Student: A tryptophan follows a proline in one loop of our target, a cupin domain-containing protein from Pseudomonadota. How does this nanobody meet it?

Target sequence: MHRVFSVGDQPWRNLRDLPGARGYEYKTISDESYTTAFNSELVRLQPGDHSVPHIEPWNHLLYFLSGSGEVTVEDRSWAVAEGTVCLVKAGERHSLRNPGPGDMVVFVVYDPPRLRDL

Starting nanobody: QVKLQESGGGLVQPGGSLRLSCASSVPVSSLAITGWYRQAPGKQRELVAGIYKRGHTFYADSVKGRFTISRDDAKNTVFLQMNSLTTEDTAVYYCNAWLQEGVDYTLYWGQGTQVTVSS

A model of the two together, with the target as the first chain:
Amino acid sequence: MHRVFSVGDQPWRNLRDLPGARGYEYKTISDESYTTAFNSELVRLQPGDHSVPHIEPWNHLLYFLSGSGEVTVEDRSWAVAEGTVCLVKAGERHSLRNPGPGDMVVFVVYDPPRLRDL
Amino acid sequence: QVKLQESGGGLVQPGGSLRLSCASSVPVSSLAITGWYRQAPGKQRELVAGIYKRGHTFYADSVKGRFTISRDDAKNTVFLQMNSLTTEDTAVYYCNAWLQEGVDYTLYWGQGTQVTVSS
Repeated sequence: MHRVFSVGDQPWRNLRDLPGARGYEYKTISDESYTTAFNSELVRLQPGDHSVPHIEPWNHLLYFLSGSGEVTVEDRSWAVAEGTVCLVKAGERHSLRNPGPGDMVVFVVYDPPRLRDL
Repeated sequence: QVKLQESGGGLVQPGGSLRLSCASSVPVSSLAITGWYRQAPGKQRELVAGIYKRGHTFYADSVKGRFTISRDDAKNTVFLQMNSLTTEDTAVYYCNAWLQEGVDYTLYWGQGTQVTVSS
């Protein structure tokens, strides 16, 4: 486990093979070397990026670090911006979109841990 | 349409062991995540352990090192080996599974099996 590090030194990885989604990128922040209870990532949406509304097995804590856009949970949507927190329970349908003009960067915690299959 | 059936629960003394089984009506190798949850009286259902389709496992901190989740694809069964049990482990244990179809996951639950740790 690296105790102290800069995420700026890590490359962004693309989330490919999501039908209907566009341009999602991530970096791992914490994994099982720290704890097996959750993992955490940075997620980036560039202008025009979005996810398809979908249901997932993870709780999501979304803390918006920069940018603005929209989150949808079930049948409701909210404008989001720097400092906004969105909590999504496992089993809730949700999506994000970034209409622009800048990048949206989100700190995400997944519980149980979400393993990106590399 | 995934059916899950737990077995292996019962009464055990502190320090003892039990092995829970969860039989699946579909290949367990086709389920994205299979796991165990538990619910003690008056508490919310909580994660115990899970196993991904590709074999990676995860555990709640309270059971790490004492419990082991495993999967036998030939038997379509997921197991929870529980060692060094304490009274705090007393709960109904539920098997669950997430089936991925496209971008969506569907959750299925078993009926639960009682585990009681008592002197």

Tutor: That tryptophan is target W58, which hydrogen-bonds with binder Y52 in CDR2, while CDR3 runs along target I55 to W58. Numbering is sequential along each chain, without an antibody scheme. All structures and binding effects here are inferred by computation, and none has been observed.

Student: Call the best design so far the template. What do the binder mutations R54T+V103I+Y105F do?

Tutor: Predicted binding is improved, and this mutant becomes the template. In CDR2, T54 trades arginine's salt bridge with target D117 for contact with L118. In CDR3, the longer I103 adds target V52 to P19 and H54, while F105 keeps tyrosine's contacts with target I55 to W58. Extra nonpolar contact may help, but the three effects can't be separated.

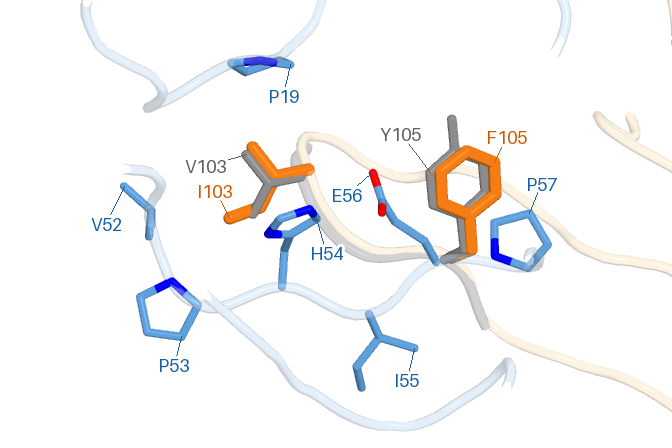
V103I and Y105F near target P19 and V52 to P57, with old side chains gray, new ones orange and target residues blue. The close-ups each come from a single predicted structure, whose polar contacts are dashed; only those that persist from model to model count as bonds in the text.

Student: And Y52R+I103L+F105V?

Tutor: Predicted binding is much weaker, with no reliable placement of the nanobody. Binder Y52 had hydrogen-bonded to target W58 and the P113 backbone, and F105 had covered target E56 to W58. Losing either ring could matter, as could reshaping I103.

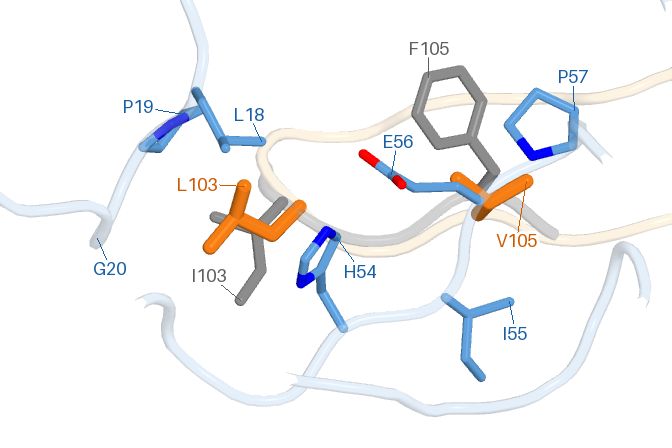
I103L and F105V overlaid on the template's pose, near target L18 to G20 and H54 to P57.

Student: What about D104E in CDR3?

Tutor: Predicted affinity is lower. Aspartate had a salt bridge with target R93 and a hydrogen bond to the I55 backbone; glutamate only grazes that area. Binder F105 also loses its backbone bond to I55, and new contacts elsewhere apparently don't compensate. The charge is the same, so the extra length probably fits poorly.

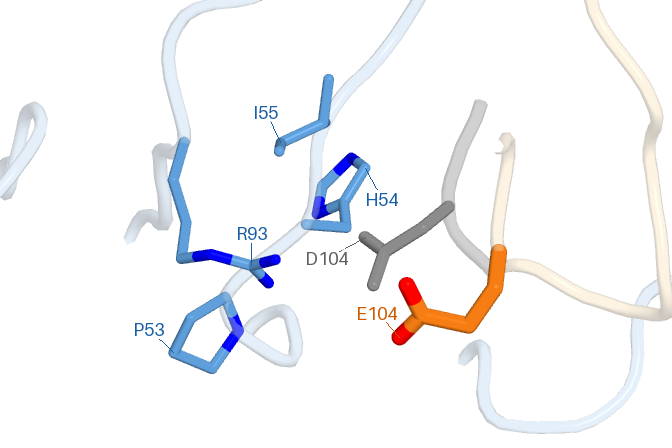
D104E beside target P53, H54, I55 and R93.

Student: How does F58H in CDR2 fare?

Tutor: It reduces predicted binding. Phenylalanine lay against target P112 and P113. Histidine keeps P113, touches A37 and hydrogen-bonds to the T36 backbone, but loses P112. Proline rings stack well on aromatic faces, so the larger, less polar ring may suit this patch better.

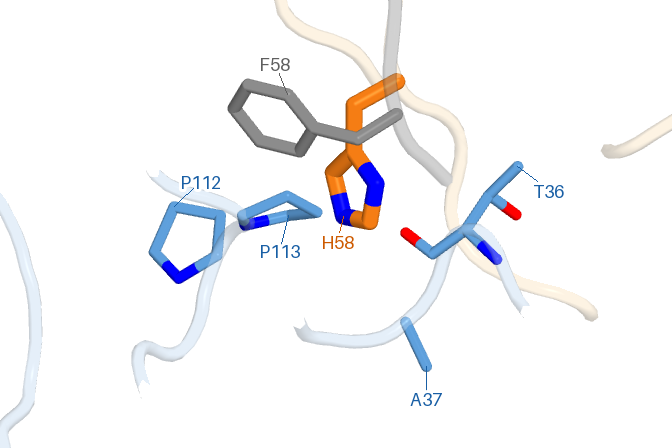
F58H among target T36, A37, P112 and P113.

Student: Suppose we take H56K+D104H.

Tutor: Predicted binding is stronger, so both are carried forward. In CDR2, histidine had rested on target L115, whereas K56 forms a salt bridge with target E32. H104 gives up aspartate's bonds to target R93 and I55, and F105 loses its backbone bond, but binder L47 gains target P112 and W98 gains I55. The new charge pair may contribute, though it isn't isolated.

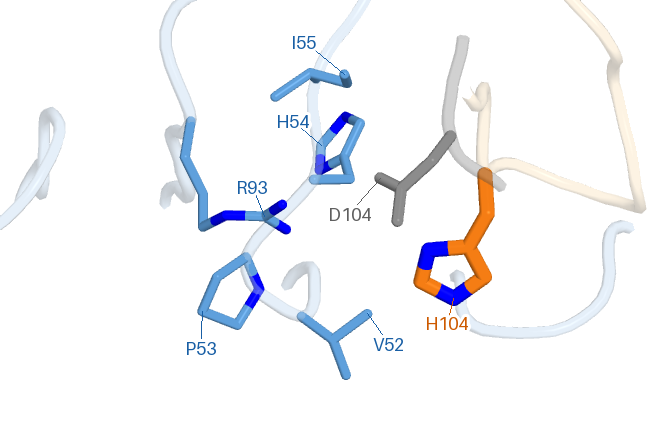
D104H near target V52 to I55 and R93.

Student: Then K56L+H104D?

Tutor: Predicted affinity drops. D104 recovers its bonds to target R93 and I55, but L56 swaps the E32 salt bridge for contact with L115. Framework residues L47 and K64 also lose target P112 and T36. I infer that the aspartate's bonds are worth less than what is lost with them.

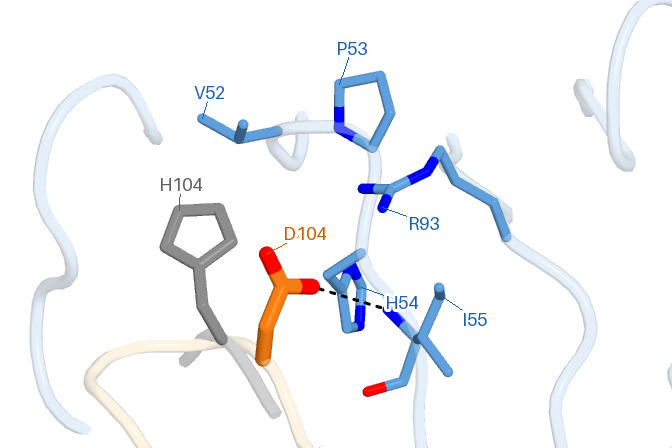
H104D near target V52 to I55 and R93.

Student: What happens with W98R+Q100L in CDR3?

Tutor: Predicted binding is greatly reduced, and no dependable complex emerges. Binder W98 spread over target I55, E56 and P57, while Q100 merely brushed L118. Replacing a broad ring with a flexible, charged chain is the likelier cause, but that is unproven.

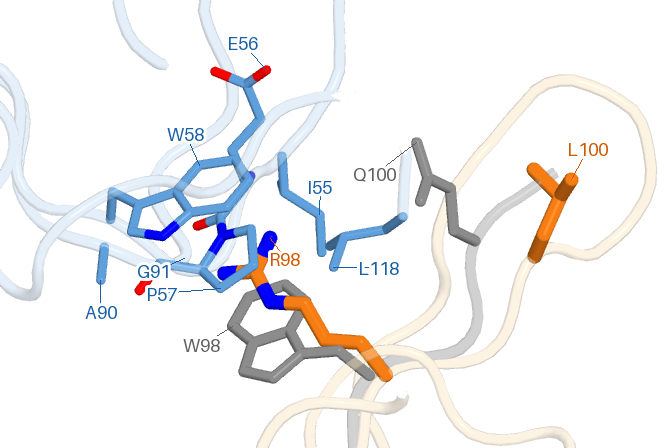
W98R and Q100L overlaid on the template's pose, near target I55 to W58, A90, G91 and L118.

Student: And two tyrosines, I103Y+F105Y?

Tutor: Predicted affinity is far lower. I103 nestled against target L18 to A21 and V52, but tyrosine reaches only P19, perhaps because it is too bulky. Y105 keeps phenylalanine's partners. Elsewhere, binder Y52 loses its bond to target W58, and the L47 and K64 contacts go too.

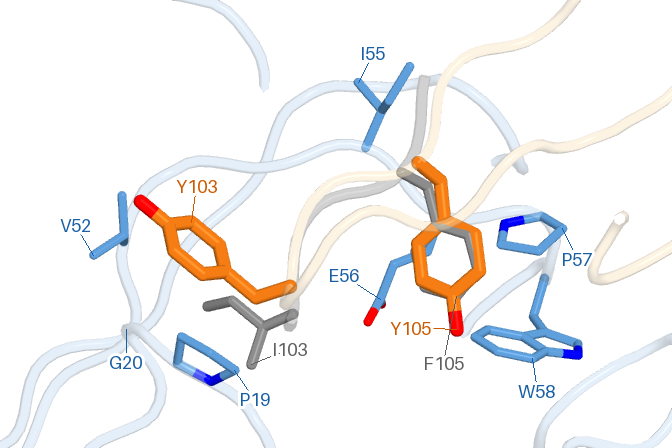
I103Y and F105Y near target P19, G20, V52 and I55 to W58.

Student: What does Q100V do alone?

Tutor: It improves predicted binding and joins the template. Valine, like glutamine, hardly touches target L118, so its own contacts don't explain the gain. Binder A32 and K53 now meet L118, which suggests that a compact nonpolar side chain lets that leucine settle among the loops.

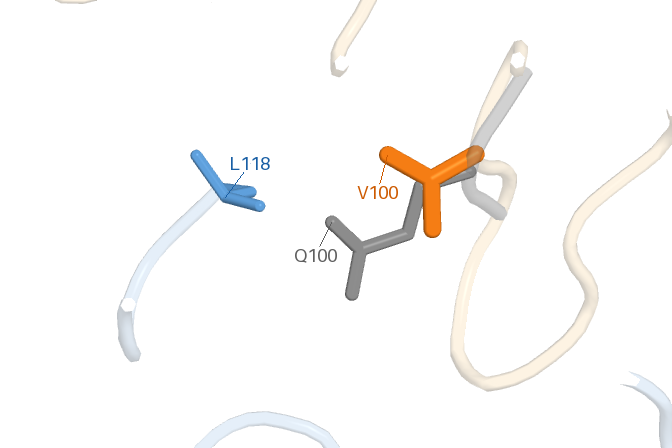
Q100V next to target L118.

Student: How about A32P+Y52Q+V100I?

Tutor: Predicted binding is far weaker, and the pose is uncertain. In the template, all three positions lie near target L118, and Y52 also engages W58, P113 and L115. Glutamine can hydrogen-bond but has no ring, while proline may distort CDR1. The blame can't be assigned.

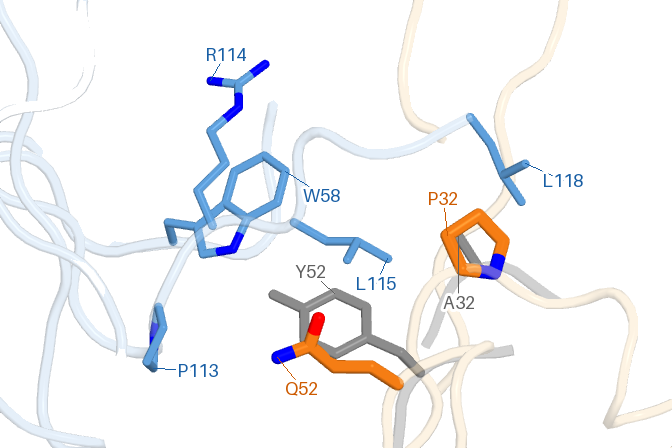
Y52Q and A32P near target W58, P113 to L115 and L118.

Student: And F105Y by itself?

Tutor: Predicted affinity is lower. The ring still meets target P57 and W58 but loses E56, so the hydroxyl may shift it. This suggests that Y105F helped in the first mutant, and that I103Y added to the larger loss with two tyrosines.

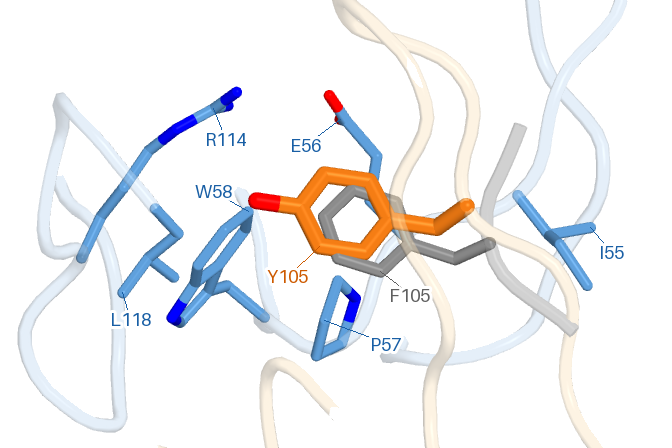
F105Y near target I55 to W58, R114 and L118.

Student: What about Y52E?

Tutor: That sharply reduces predicted binding, leaving no trustworthy pose. Tyrosine supplied hydrogen bonds to target W58 and P113, plus a ring against L115 and L118. Glutamate would put a charge beside those leucines and, unlike a hydroxyl, cannot normally donate a hydrogen bond. This mutation alone is enough for the collapse.

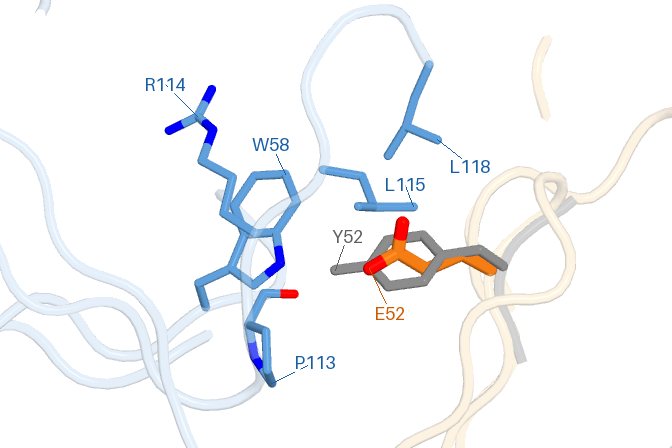
Y52E overlaid on the template's pose, near target W58, P113 to L115 and L118.

Student: Now A32I+T54L?

Tutor: Predicted binding is much weaker, with no convincing arrangement of the pair. Binder A32 touched target L118, and T54 skimmed L115 and L118. Both replacements are hydrophobic but larger, so one or both may crowd those leucines.

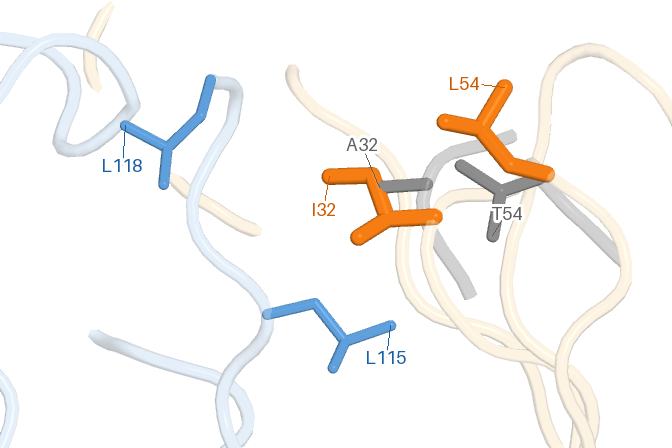
T54L and A32I beside target L115 and L118.

Student: And I33M+Y52L+F105W?

Tutor: Predicted affinity falls steeply, and the nanobody can't be placed with confidence. Binder I33, in CDR1, and F105 both met target P57, and their replacements change shape there. L52 cannot make tyrosine's hydrogen bonds, which might suffice to explain the loss, so tryptophan can't be judged separately.

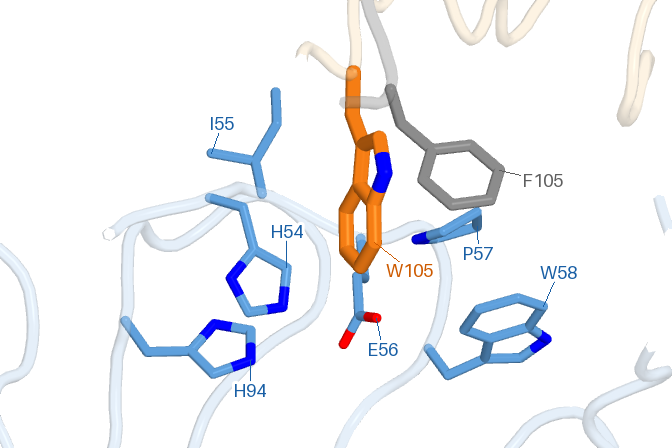
F105W overlaid on the template's pose, near target H54 to W58 and H94.

Student: What does L107P do in CDR3?

Tutor: Predicted binding is stronger, and the template takes it up. Leucine had no consistent target contact, whereas proline rests against target I55. Its ring offers a small nonpolar surface and may also steady the loop by restricting the backbone.

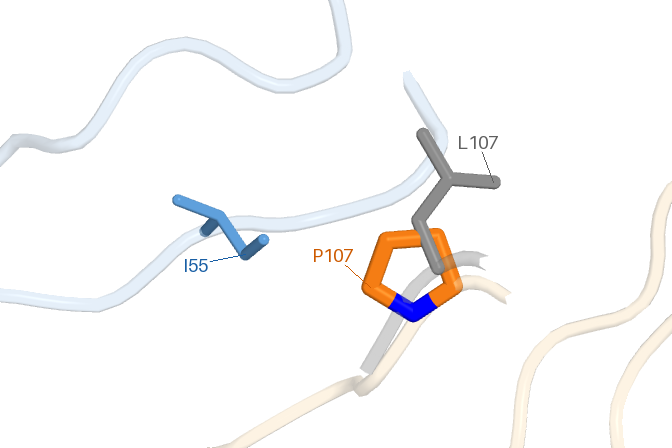
L107P beside target I55.

Student: And proline nearby, F105P?

Tutor: Predicted binding is greatly reduced, with no credible pose. Phenylalanine spanned target E56, P57 and W58. Proline is probably too small to cover them, and it may bend CDR3 unfavorably at this position.

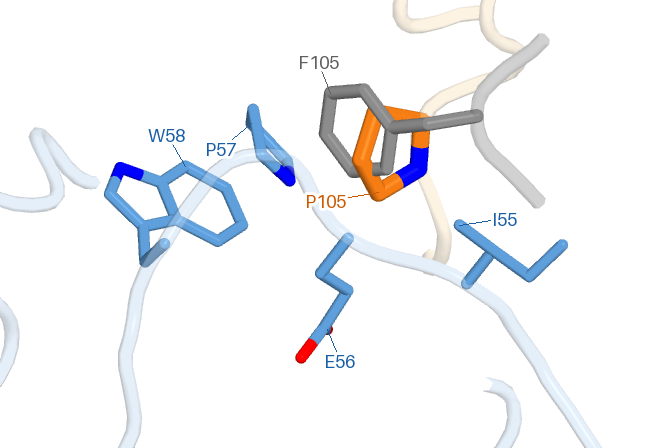
F105P near target I55 to W58.

Student: What about F58N+F105Q?

Tutor: Predicted affinity is far lower, and the complex is left undefined. Polar amides replace the rings that lay on target P112 and on E56 to W58. Single mutations at each position already lowered predicted binding, so both may contribute.

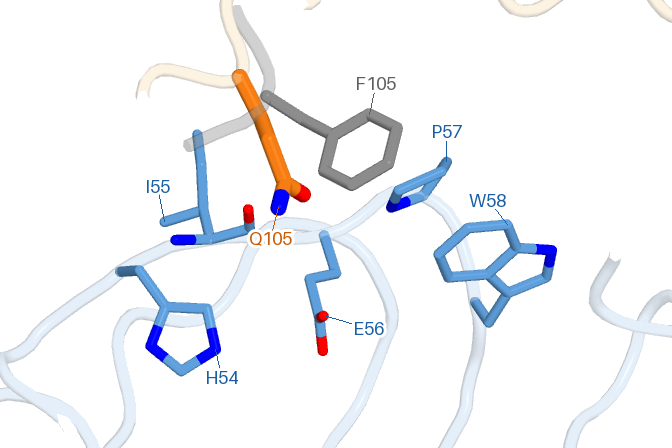
F105Q overlaid on the template's pose, near target H54 to W58.

Student: Which design is best overall?

Tutor: The one carrying R54T+H56K+Q100V+V103I+D104H+Y105F+L107P. Its predicted binding is far stronger than the starting design's, although confidence in the modelled interface is only moderate.

Final nanobody: QVKLQESGGGLVQPGGSLRLSCASSVPVSSLAITGWYRQAPGKQRELVAGIYKTGKTFYADSVKGRFTISRDDAKNTVFLQMNSLTTEDTAVYYCNAWLVEGIHFTPYWGQGTQVTVSS

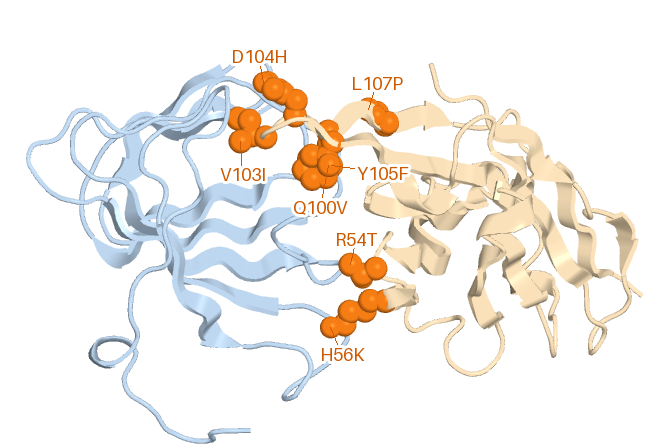
The whole final complex, with the target pale blue, the binder pale orange and side chains that differ from the start as orange spheres.

Student: So what does this target want from a binder?

Tutor: The predictions favor aromatic rings against its proline-containing loops. Binder Y52 hydrogen-bonds to target W58 and P113, F105 covers E56 to W58, and F58 lies on P112; single mutations support all three. Binder W98, over target I55 to P57, probably belongs with them.

Around those rings, the predictions favor compact nonpolar side chains: binder V100 by target L118, P107 on I55 and, less certainly, I103 by L18 and V52. Binder K56 paired with target E32 also features, whereas the starting salt bridges to D117 and R93 appear dispensable.

They disfavor losing the tyrosine at binder position 52, histidine at 58, glutamate in place of aspartate at 104, and tyrosine or proline at 105. Combined mutations also caution against a large ring at 103 and extra bulk at 32 and 54 together.